Biochemist: The target is a bacterial DUF2384 domain-containing protein: MIQAEKIAEVMGVTCRIHSLFDLAETVAHGLPKKALQATIKHLTLDSETAKLISNQLVPPATFKRRKTRLSPQESERVERLARVYATALDVWDDDDDTRQFLFAPHAMLNQKRPIDVAFTELGARQIEQILSNIKYGLPA

The starting binder is a nanobody, numbered sequentially along its chain: QLQLVESGGGLVQAGGSMRLSCAASGSIRLSWTGWHRQAPGKQRELVAAIISGTKRYDDSVKGRFTISRDNTKNTVYLQMNSLKVEDTAVYYCARLDVIRDYRTYWGQGTQVTVSS

Co-folded model of the target and the binder:
């Protein structure tokens, strides 16, 4: 299981997150608005793709109305993608390889891209399982 | 199709060292790459594998063998130290694709012979 600190790094949340409990409390309270952009900057370098993902996580009009924090529901969606990214980065140990994994059609997903599957919690669990199998499953 | 070419095998005395190289015709990123060996009369066994920064070793070679890779040269290395007669085998380079097809691609093998 990926460490909570690694997830927090992706979201650019540098306050005292040392456990999954801390992370869960922070998400329930609402992430700082900056967590959206920080997470998106990890996910992609392409501005059009960044806009599409950002809008899907938090609609632009809604984001503009937030003063300091995202809602808990918006924060959960941001944390989910950050967790998937951090889990993939743990395997690939390189941002470009991590992004290539996330955006390439995958055999185990019927040629769907991991990034598209990860927008639901069950989908995110599938991606995390694939990554676990890659890291800990060797060819015979 | 990806091609793997091993080099560096040969004859070495027990206690000696040898380095194997495996040059790939394409990128070795986003894959497990590594080494298997097959001794006479035995099944092929994993020796060492690397994916990004994660390395795995068979217990029989831990502390003696080191796997590494050079992404700019698409080359994987196996440094073998403190060689034993039991390390005598044909060593095969392998690459497992974990994105598109989950197939293992094999080199032709290079003989390593450790004499007492």
């Amino acid at each position: 299981m990926i460490q909570a600190e690694k997830i927090a790094e992706v979201m650019g949340v540098t306050c005292r997150i040392h456990s999954l409990f801390d992370l869960a409390e922070t998400v329930a309270h609402g992430l700082p608005k900056k967590a959206l952009q920080a997470t998106i900057k990890h996910l992609t370098l392409d501005s059009e793709t960044a806009k599409l993902i950002s809008n899907q996580l938090v609609p632009p009009a809604t984001f503009k109305r937030r003063k300091t924090r995202l809602s808990p529901q918006e924060s959960e969606r941001v944390e989910r993608l950050a967790r998937v990214y951090a889990t993939a980065l743990d395997v690939w140990d390189d941002d470009d390889d991590t992004r290539q994994f996330l955006f390439a059609p995958h055999a185990m997903l019927n040629q769907k891209r991991p990034i598209d599957v990860a927008f639901t919690e069950l989908g995110a669990r599938q991606i995390e399982q694939i990554l676990s199998n890659i890291k800990y499953g060797l060819p015979a | 199709q990806l091609q793997l070419v091993e080099s560096g095998g040969g004859l070495v005395q027990a206690g000696g060292s040898m380095r194997l190289s495996c040059a790939a015709s394409g990128s070795i990123r986003l894959s497990w790459t590594g080494w298997h060996r097959q001794a006479p009369g035995k099944q092929r066994e994993l020796v060492a594998a690397i994916i990004s920064g994660t390395k795995r070793y068979d217990d029989s070679v831990k502390g003696r063998f080191t796997i590494s890779r050079d992404n700019t040269k698409n080359t994987v290395y196996l440094q073998m130290n403190s060689l034993k007669v039991e390390d005598t085998a044909v060593y095969y380079c392998a690459r497992l694709d974990v994105i598109r097809d989950y197939r293992t691609y094999w080199g032709q093998g290079t003989q390593v012979t450790v004499s007492s």

Structural biologist: All the structures and changes in binding are computed predictions, not measurements.

Biochemist: What does the first step, L30D/S52D/I99L, do?

Structural biologist: Predicted binding is much weaker. Originally, binder Leu30 and Ser52 rest against target Trp92, and binder Ile99 against target Phe101 and His106. The variant cannot be placed reliably. The new aspartates may be repelled by target Asp93 and Asp97, but no mutation can be blamed individually.

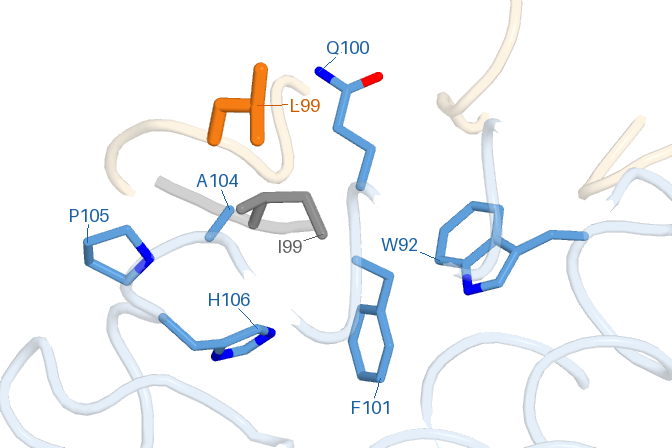
I99L laid onto the earlier pose near target Trp92, Phe101 and His106, with the old side chain gray, the new orange and the target blue. These views use one predicted model apiece and draw its polar contacts as dashes; the text goes by what most predictions agree on, which may be fewer bonds.

Biochemist: Back on the starting design, how about G53H/Y102N?

Structural biologist: It is expected to be a weaker binder. His53 in CDR2 gains a hydrogen bond to target Asp93, but Asn102 in CDR3 gives up the tyrosine's packing against target His106 and Met108. That loss probably outweighs the gain.

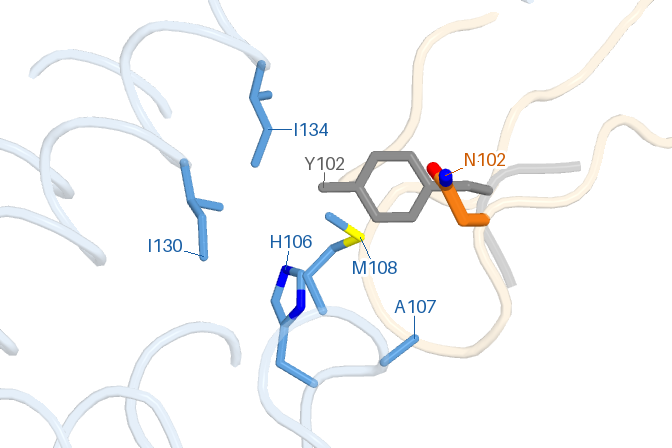
Y102N beside target His106, Ala107 and Met108.

Biochemist: And D101F, next door in CDR3?

Structural biologist: Predicted binding becomes far weaker. Aspartate and phenylalanine both only graze target Ala107, so the contacts don't explain the drop.

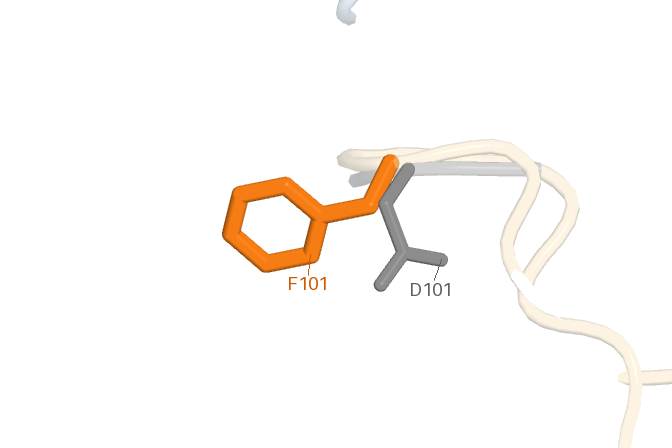
D101F, with no target residue close enough to draw.

Biochemist: What happens with V98M?

Structural biologist: That gives weaker predicted binding. Either CDR3 residue touches target Ile134 and hydrogen-bonds through its backbone to target His106. With the contacts unchanged, I can only suggest that long, flexible methionine fits less well than compact valine.

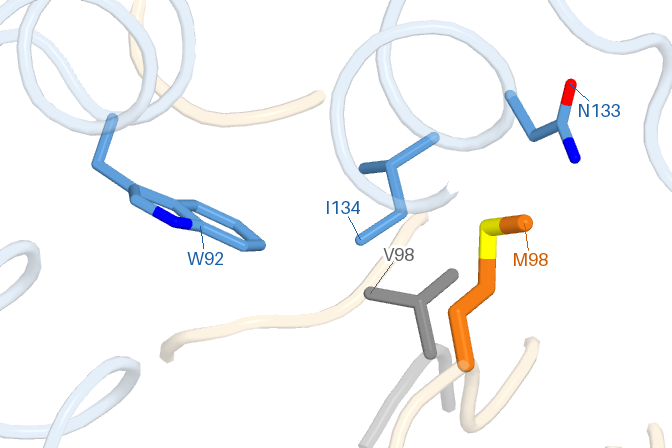
V98M near target Trp92, Asn133 and Ile134.

Biochemist: How does G53T fare?

Structural biologist: Predicted binding is stronger, and this becomes the working design. Glycine hardly reaches target Asp93, whereas threonine lies against it and forms a hydrogen bond, plausibly because a hydroxyl pairs well with a carboxylate. Binder Ala49 also meets target Pro139, and binder Arg56 bonds to the backbone of target Lys135.

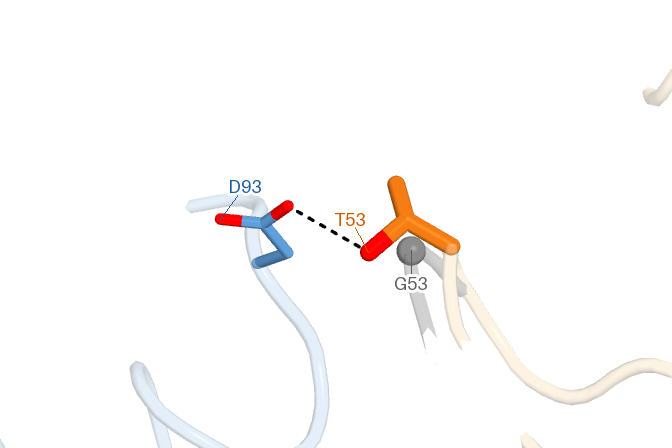
G53T beside target Asp93.

Biochemist: With Thr53 in place, what about I51F?

Structural biologist: It is expected to be a much weaker binder. Isoleucine contacts target Trp92, and phenylalanine adds target Val91 and Ile134. However, binder Thr53 loses its packing on target Asp93, and binder Arg56 a hydrogen bond to the target backbone. The bulky ring may push the rest of CDR2 out of position.

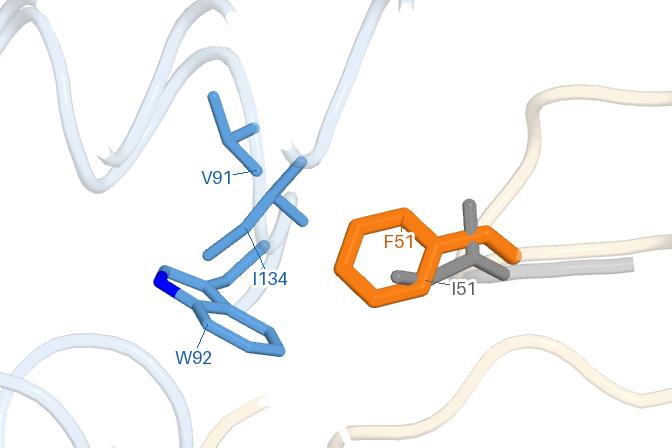
I51F among target Val91, Trp92 and Ile134.

Biochemist: What comes of L96H/R100T in CDR3?

Structural biologist: The pair makes predicted binding stronger, so both join the working design. Binder His96 settles against target Pro139, which leucine only brushed, while residue 100 stays marginal. Binder Ile99 and Tyr102 also gain contact with target Trp92 and Ala107, respectively, though binder Ala49 leaves Pro139. The loop may sit better, but either mutation could be responsible.

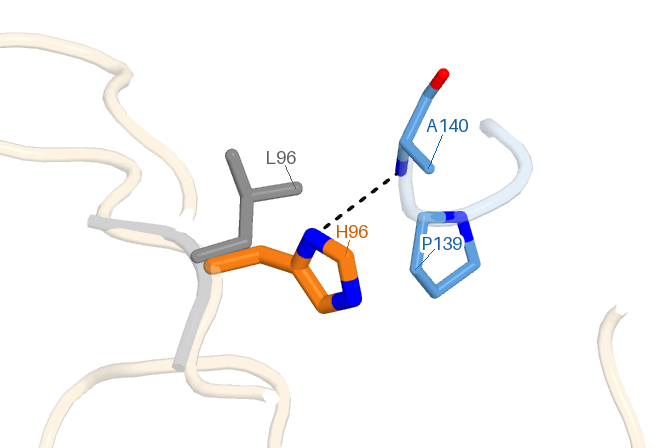
L96H beside target Pro139 and Ala140.

Biochemist: And K55T?

Structural biologist: Predicted binding is essentially unchanged. Neither side chain at this CDR2 position keeps hold of the target, and the working design retains lysine.

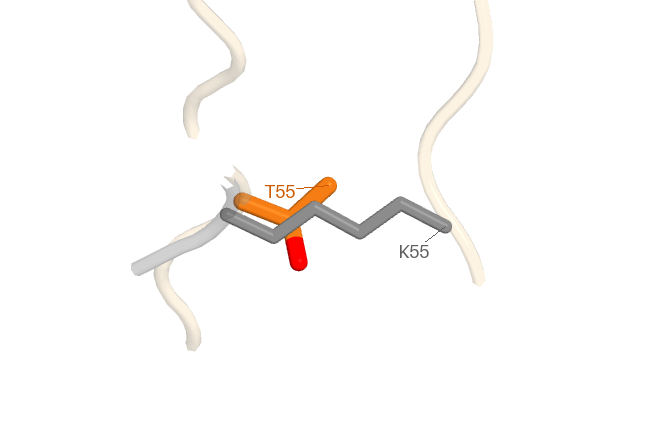
K55T, with no target residue near enough to show.

Biochemist: What does S52R do?

Structural biologist: The result is expected to be a weaker binder. Arginine keeps serine's hydrogen bond to the backbone of target Trp92, adds one to that of Asp93, and forms a salt bridge with target Asp97. Yet binder Thr53 and Arg56 both lose contacts, suggesting that accommodating the long side chain costs more than it brings.

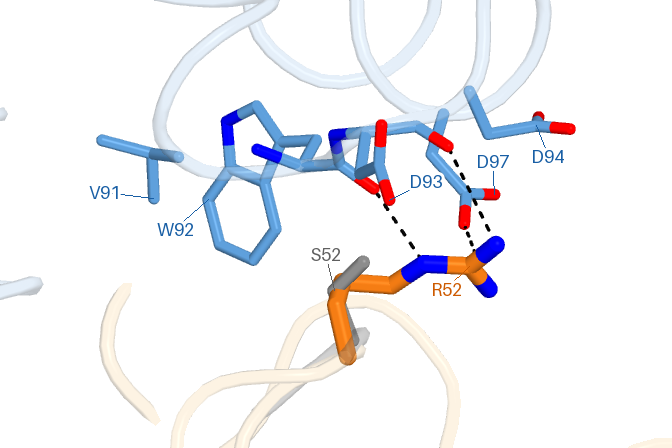
S52R near target Trp92, Asp93 and Asp97.

Biochemist: How about S52F at the same position?

Structural biologist: Predicted binding is far weaker, and no dependable pose emerges. A large ring may simply not fit where serine nestles against target Trp92.

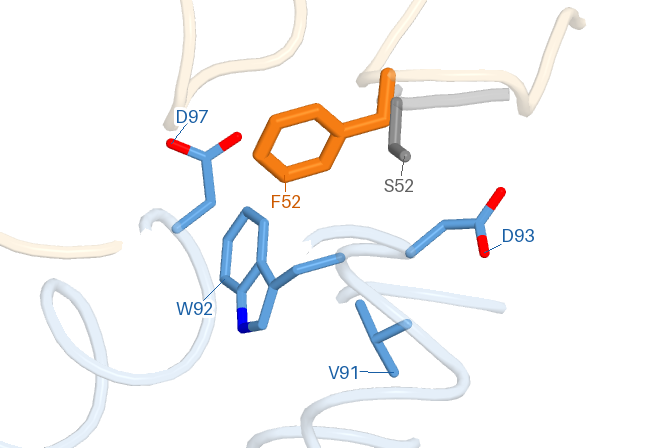
S52F with target Val91, Trp92, Asp93 and Asp97.

Biochemist: Over in CDR1, what is the effect of W32V?

Structural biologist: Predicted binding stays about level, so the working design keeps Trp32. Valine loses tryptophan's hydrogen bond to the backbone of target Ile134 and its contact with target Pro139. Binder Ile51 now reaches target Ile134 and Lys135, which may compensate.

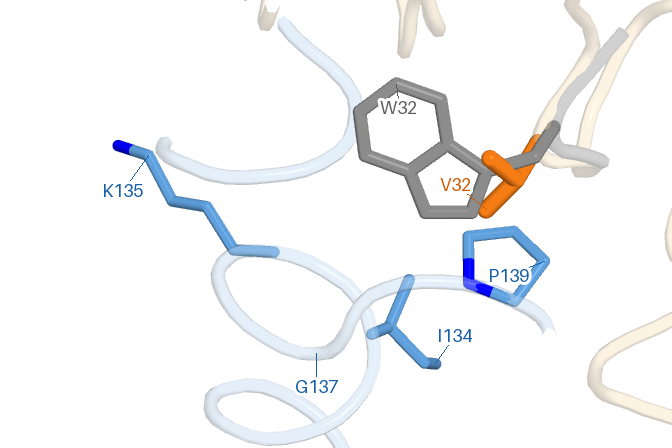
W32V near target Ile134, Lys135 and Pro139.

Biochemist: And the step to S52I?

Structural biologist: That is expected to be a far weaker binder. Isoleucine still touches target Trp92, but the hydrogen bond to its backbone disappears, and binder Thr53, Arg56 and Ile99 lose packing. Both serine's small size and its hydroxyl appear to matter.

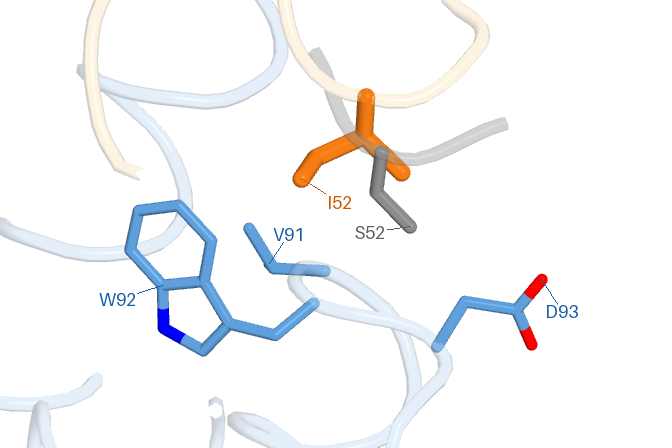
S52I beside target Val91, Trp92 and Asp93.

Biochemist: Where does V98G lead?

Structural biologist: To much weaker predicted binding, with no trustworthy pose. Glycine removes the side chain that lay against target Ile134 and may loosen CDR3. Together with the methionine result, this suggests that valine's size suits the site.

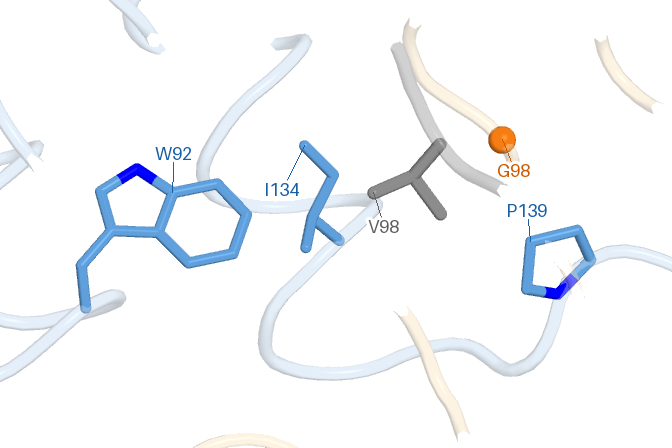
V98G with target Trp92, Ile134 and Pro139.

Biochemist: What about T53S?

Structural biologist: There is little change in predicted binding. Serine loses the packing against target Asp93 but preserves the hydrogen bond, so the hydroxyl is probably what counts. The working design keeps Thr53.

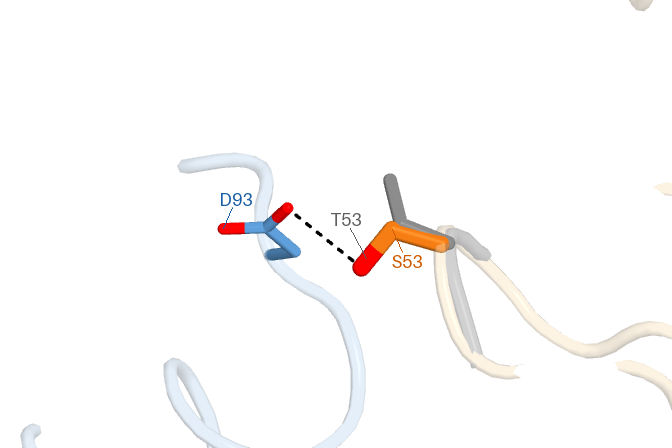
T53S next to target Asp93.

Biochemist: How does I51Y/T53R/Y102R turn out?

Structural biologist: Predicted binding is much weaker, and the variant's placement is uncertain. It enlarges the residue facing target Trp92, removes the hydroxyl facing target Asp93, and replaces the ring lying on target His106, Ala107 and Met108. Any of these could contribute.

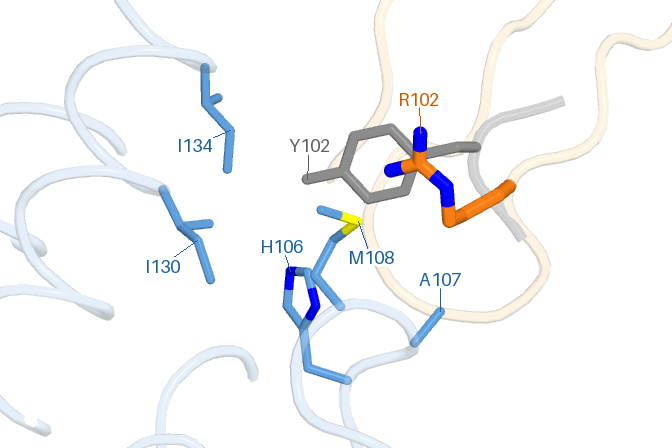
Y102R near target His106, Ala107 and Met108.

Biochemist: And L30Y/R56S?

Structural biologist: This is expected to be a much weaker binder. Tyr30 in CDR1 keeps leucine's packing and adds hydrogen bonds to target Asp97 and Gln100. But binder Ser56 loses arginine's hold on target Lys135 and Tyr136, and binder Arg29 loses its salt bridge with target Asp94. Serine's short reach may be the problem, though the mutations aren't separated.

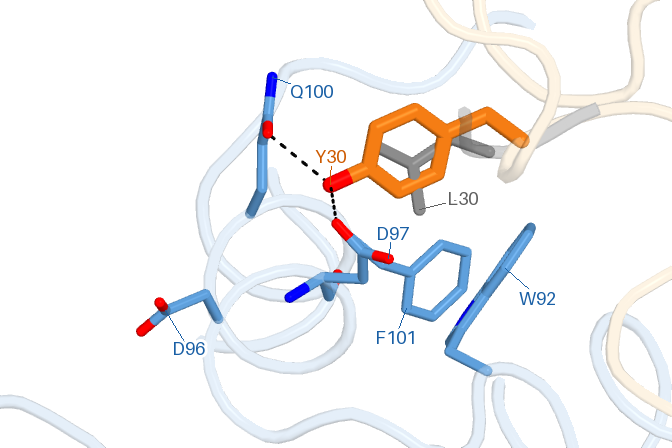
L30Y among target Trp92, Asp97 and Gln100.

Biochemist: What happens with T33V/I51L/K55T?

Structural biologist: Predicted binding is stronger, and all three enter the working design. Binder Leu51 spans target Trp92 and Ile134, where isoleucine met only Trp92, and binder Ser52 gains a hydrogen bond to target Asp93. Binder Val33 and Thr55 make no lasting target contact, and K55T alone is neutral. Leucine, offering hydrophobic contact without a ring's bulk, is the likeliest cause, but Val33 could act indirectly.

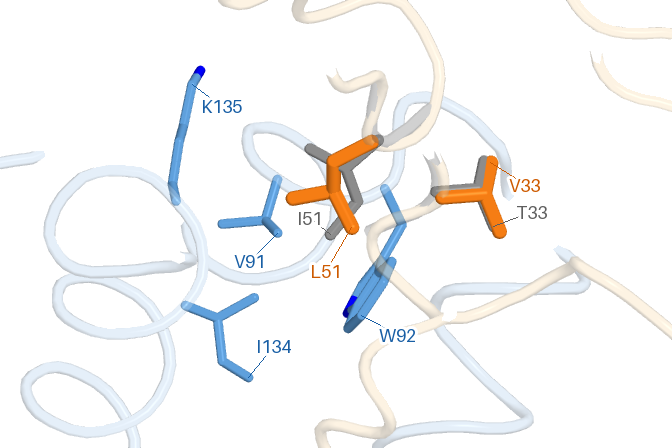
I51L/T33V with target Val91, Trp92, Ile134 and Lys135.

Biochemist: On that design, how does L30A/S52K do?

Structural biologist: It comes out weaker in predicted binding. Binder Lys52 forms salt bridges with target Asp94 and Asp97 but loses serine's hydrogen bond to target Asp93. Binder Ala30 still touches target Trp92 but no longer reaches Asp97 or Gln100. The added charge pairing apparently cannot cover those losses.

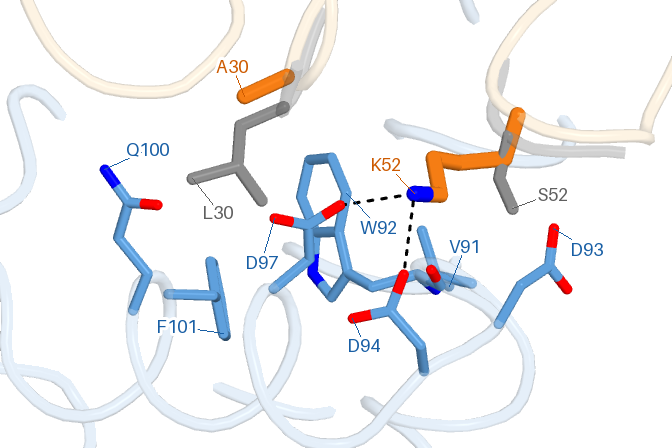
S52K/L30A near target Trp92, Asp93, Asp94, Asp97 and Gln100.

Biochemist: Which design is best overall?

Structural biologist: The one carrying T33V/I51L/G53T/K55T/L96H/R100T. Its interface is modelled with confidence, and it is expected to be a much stronger binder than the start: QLQLVESGGGLVQAGGSMRLSCAASGSIRLSWVGWHRQAPGKQRELVAAILSTTTRYDDSVKGRFTISRDNTKNTVYLQMNSLKVEDTAVYYCARHDVITDYRTYWGQGTQVTVSS

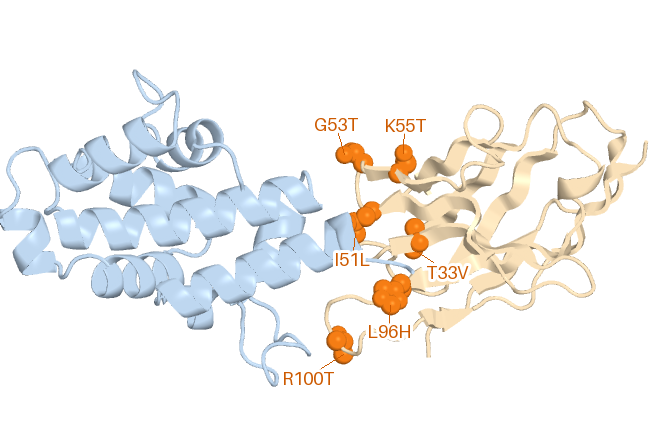
The final complex, with the target pale blue, the binder pale orange and the side chains that differ from the start as orange spheres.

Biochemist: So what does this target want from a binder?

Structural biologist: The predictions favor medium-sized aliphatic side chains around target Trp92 and Ile134, supplied by binder Leu30, Leu51, Val98 and Ile99. Beside target Asp93 they favor small hydroxyl residues: serine at binder position 52, and threonine or serine at 53. Binder Tyr102 on target His106 and Met108, and binder Arg56 reaching the backbone of target Lys135, look worth keeping, as does binder His96 near target Leu138 and Pro139, though that evidence comes from combined mutations.

They disfavor aromatic rings at binder positions 51, 52 and 101, larger replacements for Ser52, and lengthening or removing the Val98 side chain. Extra salt bridges to the target's acidic patch bring no predicted gain here when neighboring contacts are lost along the way.